Changing a nanobody against a Microvirga DUF5655 protein

The target is a DUF5655 domain-containing protein from Microvirga.

Target sequence: MSHLRAICATDAVCPEFNPDWIEQKIIRAYVQLAAGPDYLETTRTVTVARLGSFEINLTEDIEAAMAGLPRFWLKLRSRTNDAEIDSIGWHEFDEDELAAAVAFVWEVAHRLQTLH

Starting nanobody, numbered sequentially along the chain: QVQLQESGGGLVQAGGSLRLSCTTSGFTLSKYLMSWFRQAPGEEREFVGEIGPGTSAARYADSVKGRFTISRDNAKNTFYLQMNSLKTEDTAVYYCARSKNPHLWRISESFYDPWGQGTQVTVSS

Predicted structure:
Amino acid sequence: MSHLRAICATDAVCPEFNPDWIEQKIIRAYVQLAAGPDYLETTRTVTVARLGSFEINLTEDIEAAMAGLPRFWLKLRSRTNDAEIDSIGWHEFDEDELAAAVAFVWEVAHRLQTLH
Amino acid sequence: QVQLQESGGGLVQAGGSLRLSCTTSGFTLSKYLMSWFRQAPGEEREFVGEIGPGTSAARYADSVKGRFTISRDNAKNTFYLQMNSLKTEDTAVYYCARSKNPHLWRISESFYDPWGQGTQVTVSS
Repeated sequence: MSHLRAICATDAVCPEFNPDWIEQKIIRAYVQLAAGPDYLETTRTVTVARLGSFEINLTEDIEAAMAGLPRFWLKLRSRTNDAEIDSIGWHEFDEDELAAAVAFVWEVAHRLQTLH
Repeated sequence: QVQLQESGGGLVQAGGSLRLSCTTSGFTLSKYLMSWFRQAPGEEREFVGEIGPGTSAARYADSVKGRFTISRDNAKNTFYLQMNSLKTEDTAVYYCARSKNPHLWRISESFYDPWGQGTQVTVSS
């Protein structure tokens, strides 16, 4: 199976939720974070995708990094109750971490597809 | 033969404190990401917090931030959950677990194996 059918955002159709599409959304979100200003923002968040009542956000947390926690987080959040459902974190955002991020989104989309 | 055993549970009044221990064997504790989860009757297991390999860096579920602290003693192969300002909502069976991948921080219970058998914490009003 080269594609996982995902639960799409409420206002959008995402008929194929494949690894290449996921990778491009993550890269785009990362570029938006990297283009950020030099201001004193300790946490920055960009939405990667919306999946029905859920959204997946990429967060850079500078204070966490200074404390020895992962700098980058991909978080699945429920928009209806503002609850974090799942997250994955890493310190560096290189090719291995990008692959893990793609796998996380793919897994989450598949899991959400089986919910009612 | 990797083993995890929780201890230190009991009955405590709201506002009180309790310290849980997770004694480990069969692996080098400092090399693994370790977590605490809890489960109230009729509910799914809920992430409480996790501590990274090699360091004392830890993160917590929003419901326990500022009240709970995770630490480890690698010489004793034990890690701890210090629980302060306990609430009746903290009543649950508490589990310790080892991450399947020490380099990736995940709050999903499917990312952890093995698990301890659990210890009951009951907070009375």

All structures and binding changes here come from a model's predictions, and none is measured.

What happens if the binder's CDR3 loop takes L to Y at position 104, R to N at 106 and S to K at 108? L104 rests on target I88 and A100, R106 forms salt bridges with target D86 and E107, and S108 grazes D86.

Result: Predicted affinity is lower, and the model cannot place the mutant reliably. Lost salt bridges or crowding by tyrosine could contribute, but the changes cannot be separated.

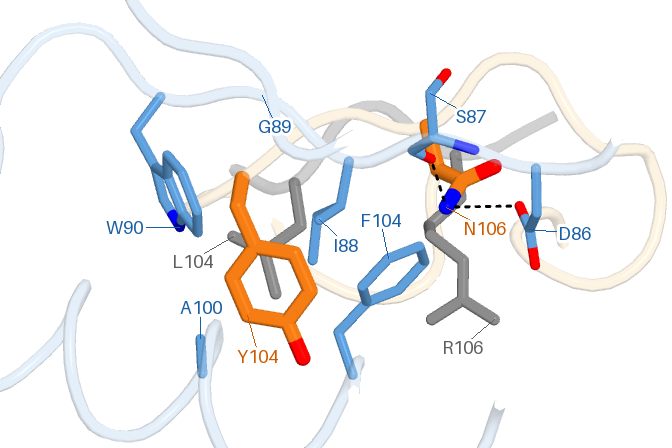
R to N at 106 and L to Y at 104 near target D86, I88 and A100, with old side chains gray, new ones orange and target residues blue. Throughout, dashed lines are the polar contacts of just the one model drawn; the text counts only contacts that most of the models share.

What about L to I at position 33? This CDR1 leucine has no consistent contact with the target.

Result: Predicted binding is essentially unchanged. Isoleucine makes no lasting contact either, which probably explains why, and L33 stays.

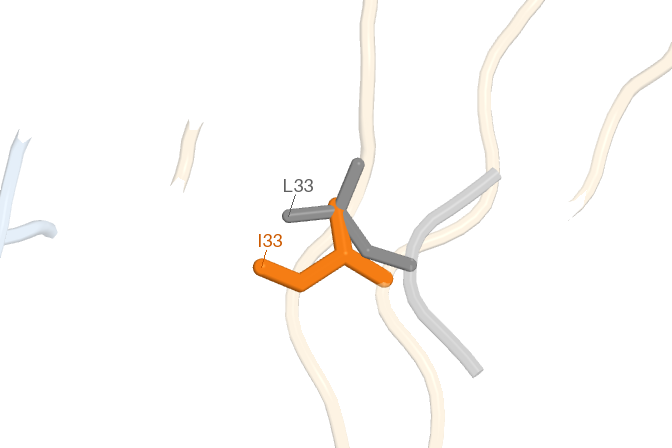
L to I at 33, with no target residue near enough to draw.

How does S to I at position 110 fare? This CDR3 serine only brushes E107 on a target helix.

Result: The mutant is predicted to bind about as well as the start. Isoleucine reaches target R111, and binder R106 and F111 gain contacts, but binder L104 loses target A100. These shifts may cancel out, and the change is not kept.

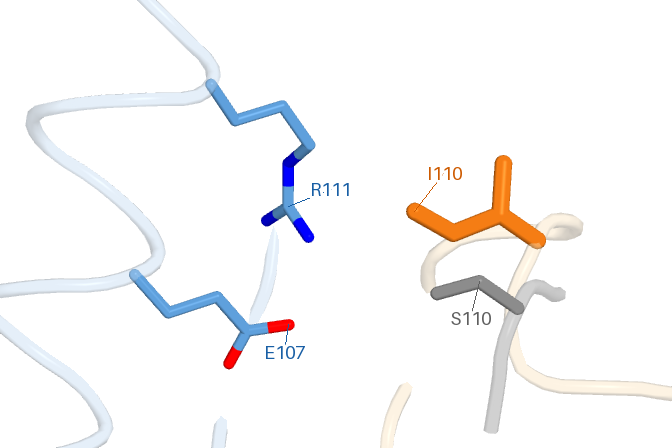
S to I at 110, beside target E107 and R111.

What if P to A at position 53 and A to V at 57, both in CDR2, join L to A at 104? P53 has no regular partner, A57 lies against target loop residues G68 and L69, and L104 meets target I88 and A100.

Result: The model finds this mutant less likely to bind and gives it no dependable position. Alanine at 104 may leave a hydrophobic patch uncovered, though either CDR2 change could also matter.

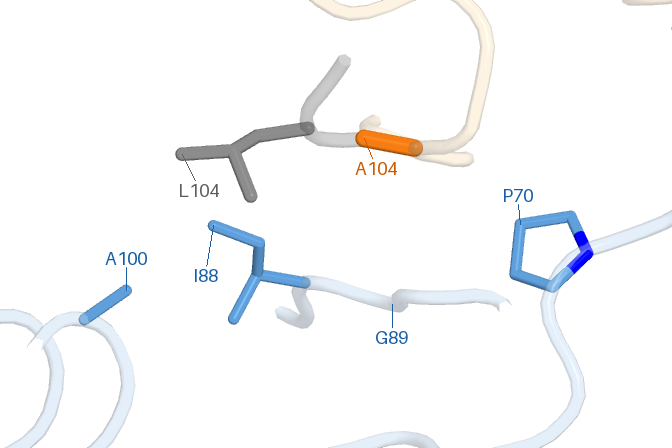
L to A at 104, near target P70, I88, G89 and A100.

What does W to Y at position 105 do? This CDR3 tryptophan nestles against target L69, P70, W73 and G89, and its backbone hydrogen-bonds to that of G89.

Result: The change is expected to hurt, and no clear binding arrangement emerges. Tyrosine's smaller ring probably covers less of this mostly nonpolar surface.

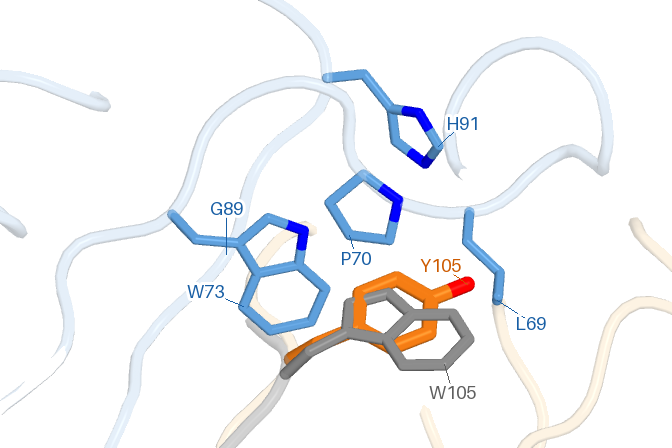
W to Y at 105, among target L69, P70, W73 and G89.

And W to F at position 105? This replaces the same tryptophan, over target P70 and W73, with a ring that has no polar group.

Result: Predicted binding is reduced, again without a reliable placement. Tyrosine's hydroxyl is therefore unlikely to be the whole problem, and the site seems to prefer tryptophan's broad double ring. The start remains the best design so far.

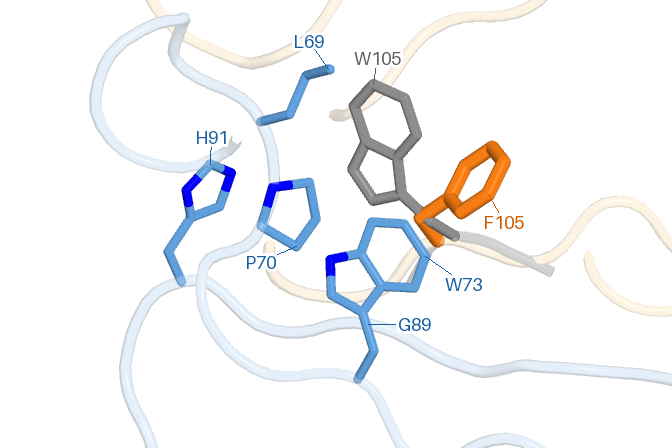
W to F at 105, among target L69, P70, W73 and G89.

What comes of R to D at position 59, L to I at 104 and S to R at 108? In CDR2, R59 leans on target W73, forms a salt bridge with E84 and hydrogen-bonds to S87. L104 covers target I88 and A100, while S108 skims target D86.

Result: Predicted affinity is higher, making this the best design so far. R108 forms a salt bridge with target D86, despite lying near the positive target R111. I104 stays on target I88, and D59 hardly reaches the target. The new charge pair or isoleucine's shape may outweigh the contacts lost at 59.

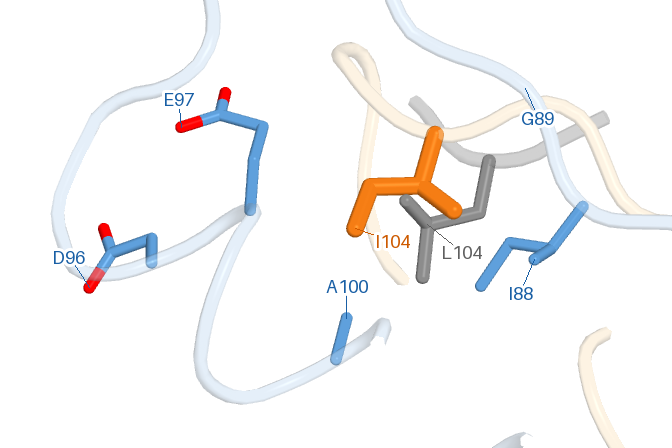
L to I at 104, near target I88, E97 and A100.

What follows from I to M at position 104? The isoleucine sits against I88 on a target strand.

Result: This mutant is predicted to bind worse, and its placement is uncertain. A longer, more flexible methionine may fit less snugly than a side chain branched near the backbone. I104 stays.

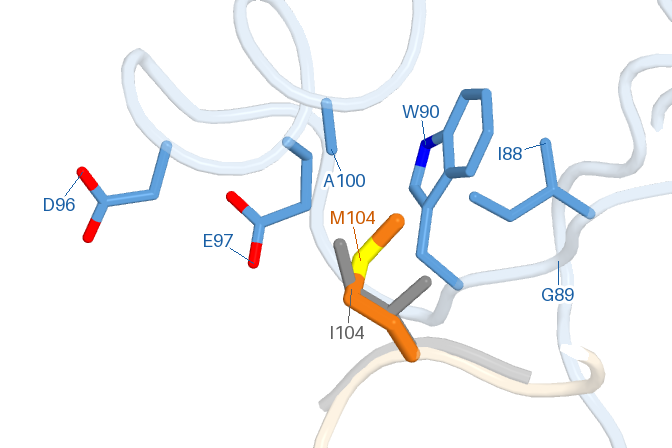
I to M at 104, near target I88, W90 and A100.

How about A to Y at position 57, I to Y at 107 and R to W at 108? A57 touches target G68 and L69, while I107 and R108 both contact target D86, the arginine through a salt bridge.

Result: Predicted affinity is far lower, and the changes are dropped. The model offers no trustworthy complex, so crowding by the large rings and loss of the charge pair are only possible explanations.

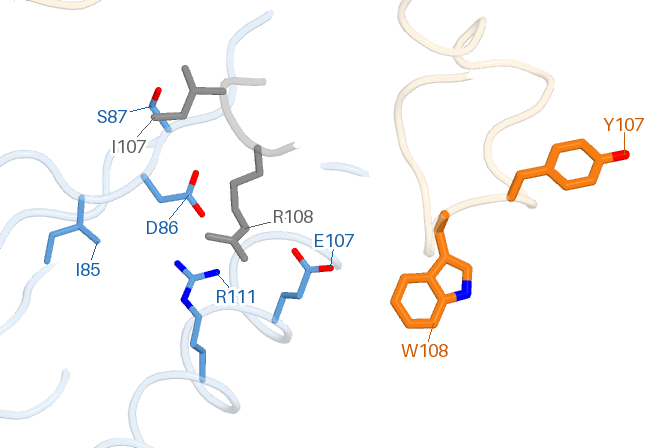
R to W at 108 and I to Y at 107, laid onto the earlier design's pose near target D86, S87 and R111.

What does H to K at position 103 bring? This CDR3 histidine makes only glancing contact with target G89, W90, H91 and E97.

Result: Predicted binding is improved, and K103 joins the best design so far. Lysine forms salt bridges with target D96 and E97, while binder I104 gains contact with target E97 and A100. A long, positive side chain likely suits this acidic stretch of helix better than a mostly neutral histidine.

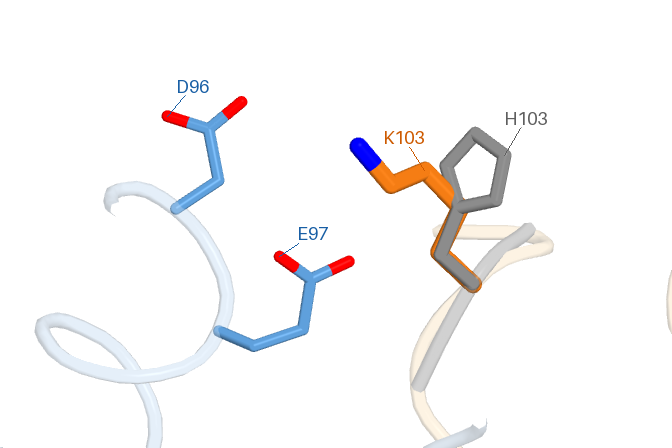
H to K at 103, beside target D96 and E97.

What if A to V at position 57 accompanies D to R at 59 and R to S at 108, which restore starting residues? At this point A57 contacts target G68 and L69, D59 rests on target W73, and R108 lies against target D86.

Result: The combination is expected to hurt and is set aside. V57 touches the same loop and R59 regains its original partners, but S108 scarcely reaches D86, and binder R106 loses a hydrogen bond to the target S87 backbone. A looser hold on that strand may be responsible, as may valine's extra bulk.

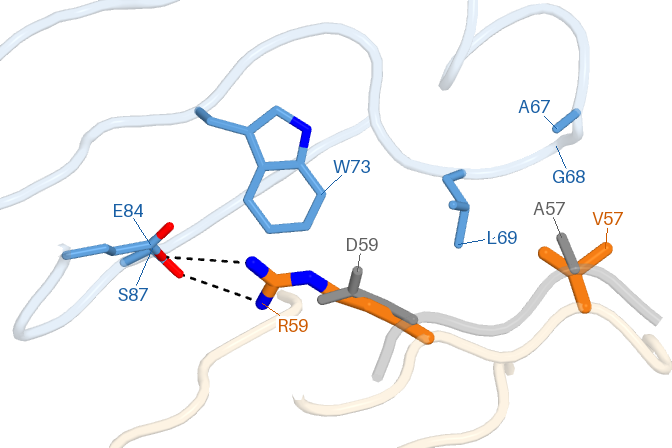
D to R at 59 and A to V at 57, near target G68, L69, W73 and E84.

What if D to R at position 59 and R to S at 108 come with R to P at 106? D59 and R108 touch target W73 and D86, respectively. R106 forms salt bridges with target D86 and E107, hydrogen-bonds to the S87 backbone, and lies across target I88 and F104.

Result: The mutant is predicted to bind better, and all three changes carry forward. Proline gives up the salt bridges and only grazes target S87 and I88. R59 hydrogen-bonds to S87, binder F111 settles onto I88, and K103 touches target E97 without its former salt bridge there. The contacts alone do not explain the gain. Proline may stiffen CDR3 in a suitable shape, but it is not tested on its own.

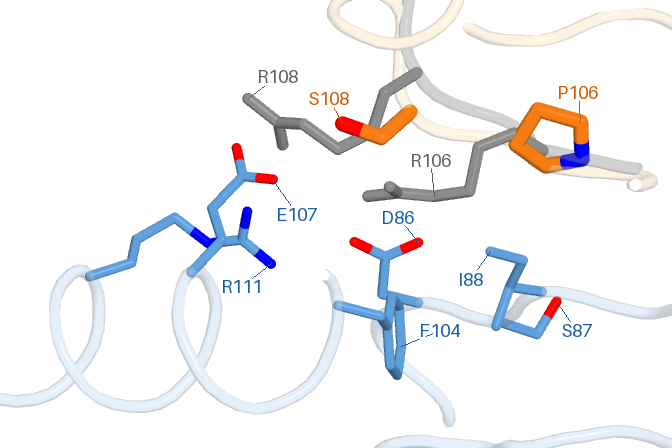
R to P at 106 and R to S at 108, near target D86, S87, I88 and E107.

How does I to V at position 104 turn out? The isoleucine now touches target I88 and A100, and valine is one carbon smaller.

Result: By the model, this mutant is more likely to bind, and it becomes the best design so far. Valine keeps both partners and adds target E97, while binder K103 and P106 close onto target D96 and I88. The smaller side chain seems to let the loop sit closer.

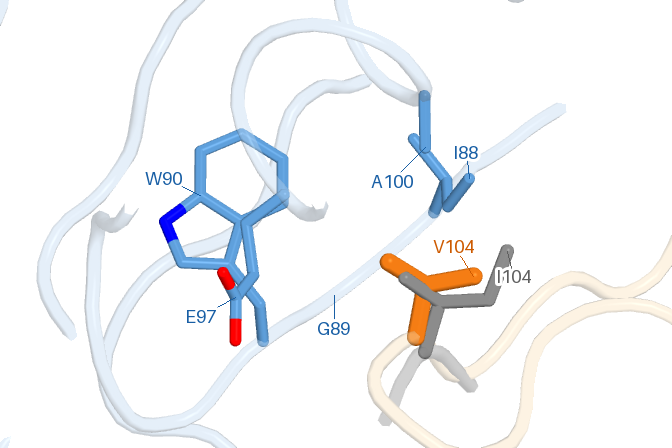
I to V at 104, near target I88, E97 and A100.

What about V to L at position 104, a return to the starting residue? Valine fits against target I88, E97 and A100.

Result: Predicted binding is sharply reduced, so V104 stays. Leucine reaches target W90 but loses E97, and binder K103 no longer presses against target D96. Together with the methionine mutant, this suggests a preference for compact side chains that branch at the beta carbon.

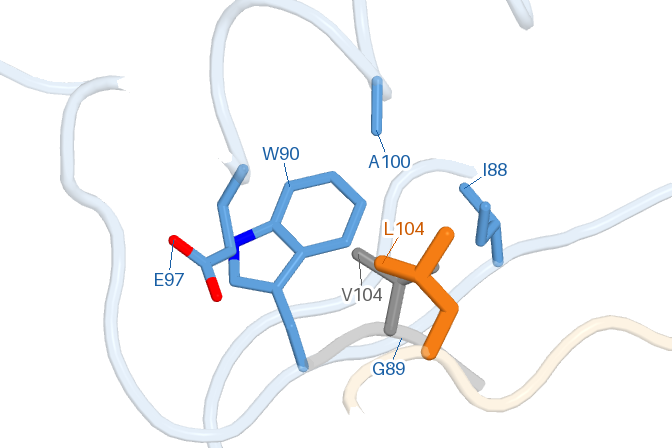
V to L at 104, near target I88, W90, E97 and A100.

What is the effect of I to Y at position 107 alone? The isoleucine lies on target D86 and shares a backbone hydrogen bond with target S87.

Result: Predicted affinity is much lower, and I107 is retained. Tyrosine preserves both contacts, but binder V104 loses target E97 and A100. The bulky ring may shift the loop and unseat a residue some distance away.

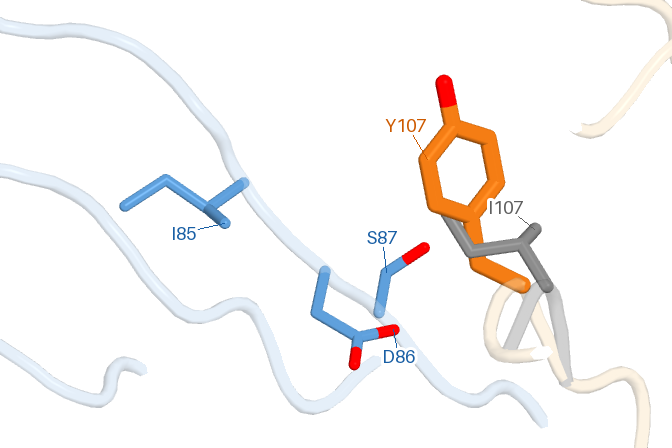
I to Y at 107, beside target I85, D86 and S87.

What happens with W to F at position 105, I to V at 107 and F to W at 111? W105 covers target L69, P70, W73 and G89, I107 runs along target D86 and S87, and F111 in CDR3 rests on target I88 and F104.

Result: The mutant is predicted to bind far worse. The backbone hydrogen bonds survive, and W111 adds contacts, including a hydrogen bond to target E107. However, F105 trades target L69 for H91, and binder K103 and V104 lose packing against target D96, E97 and A100. That retreat from the helix may explain the drop, though no single change can be blamed.

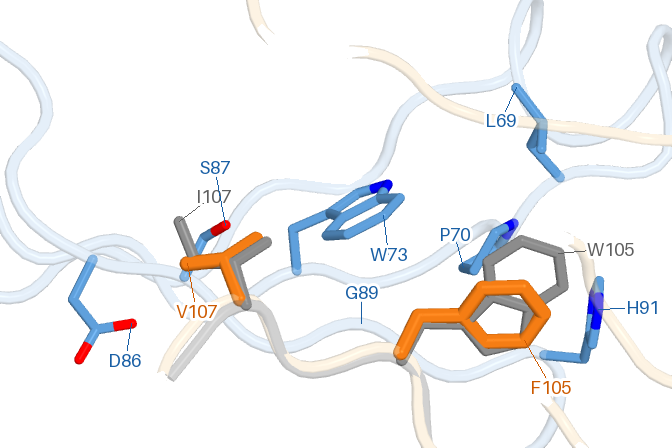
W to F at 105 and I to V at 107, near target P70, W73, D86 and H91.

The best design overall differs from the start by H to K at position 103, L to V at 104 and R to P at 106. It is predicted to bind far better, with a confidently modelled interface.

Final sequence: QVQLQESGGGLVQAGGSLRLSCTTSGFTLSKYLMSWFRQAPGEEREFVGEIGPGTSAARYADSVKGRFTISRDNAKNTFYLQMNSLKTEDTAVYYCARSKNPKVWPISESFYDPWGQGTQVTVSS

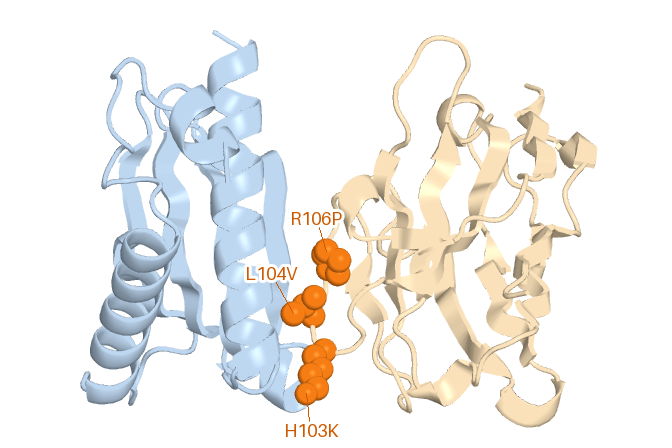
The whole final complex, with the target pale blue, the binder pale orange and side chains that differ from the start as orange spheres.

The predictions favor a binder whose CDR3 lies along the target strand from D86 to G89, held by backbone hydrogen bonds from binder positions 105 and 107. They favor a positive lysine at 103 beside target D96 and E97, a compact valine at 104 between target I88 and A100, and a broad tryptophan at 105 over target L69, P70 and W73. Proline at 106, supported only in combination, and isoleucine at 107 complete this stretch, with binder A57, R59 and F111 contributing around it.

They disfavor leucine or methionine at 104, a smaller ring at 105 and tyrosine at 107. New contacts elsewhere appear to be worth little in the model if they pull binder positions 103 and 104 away from the target helix.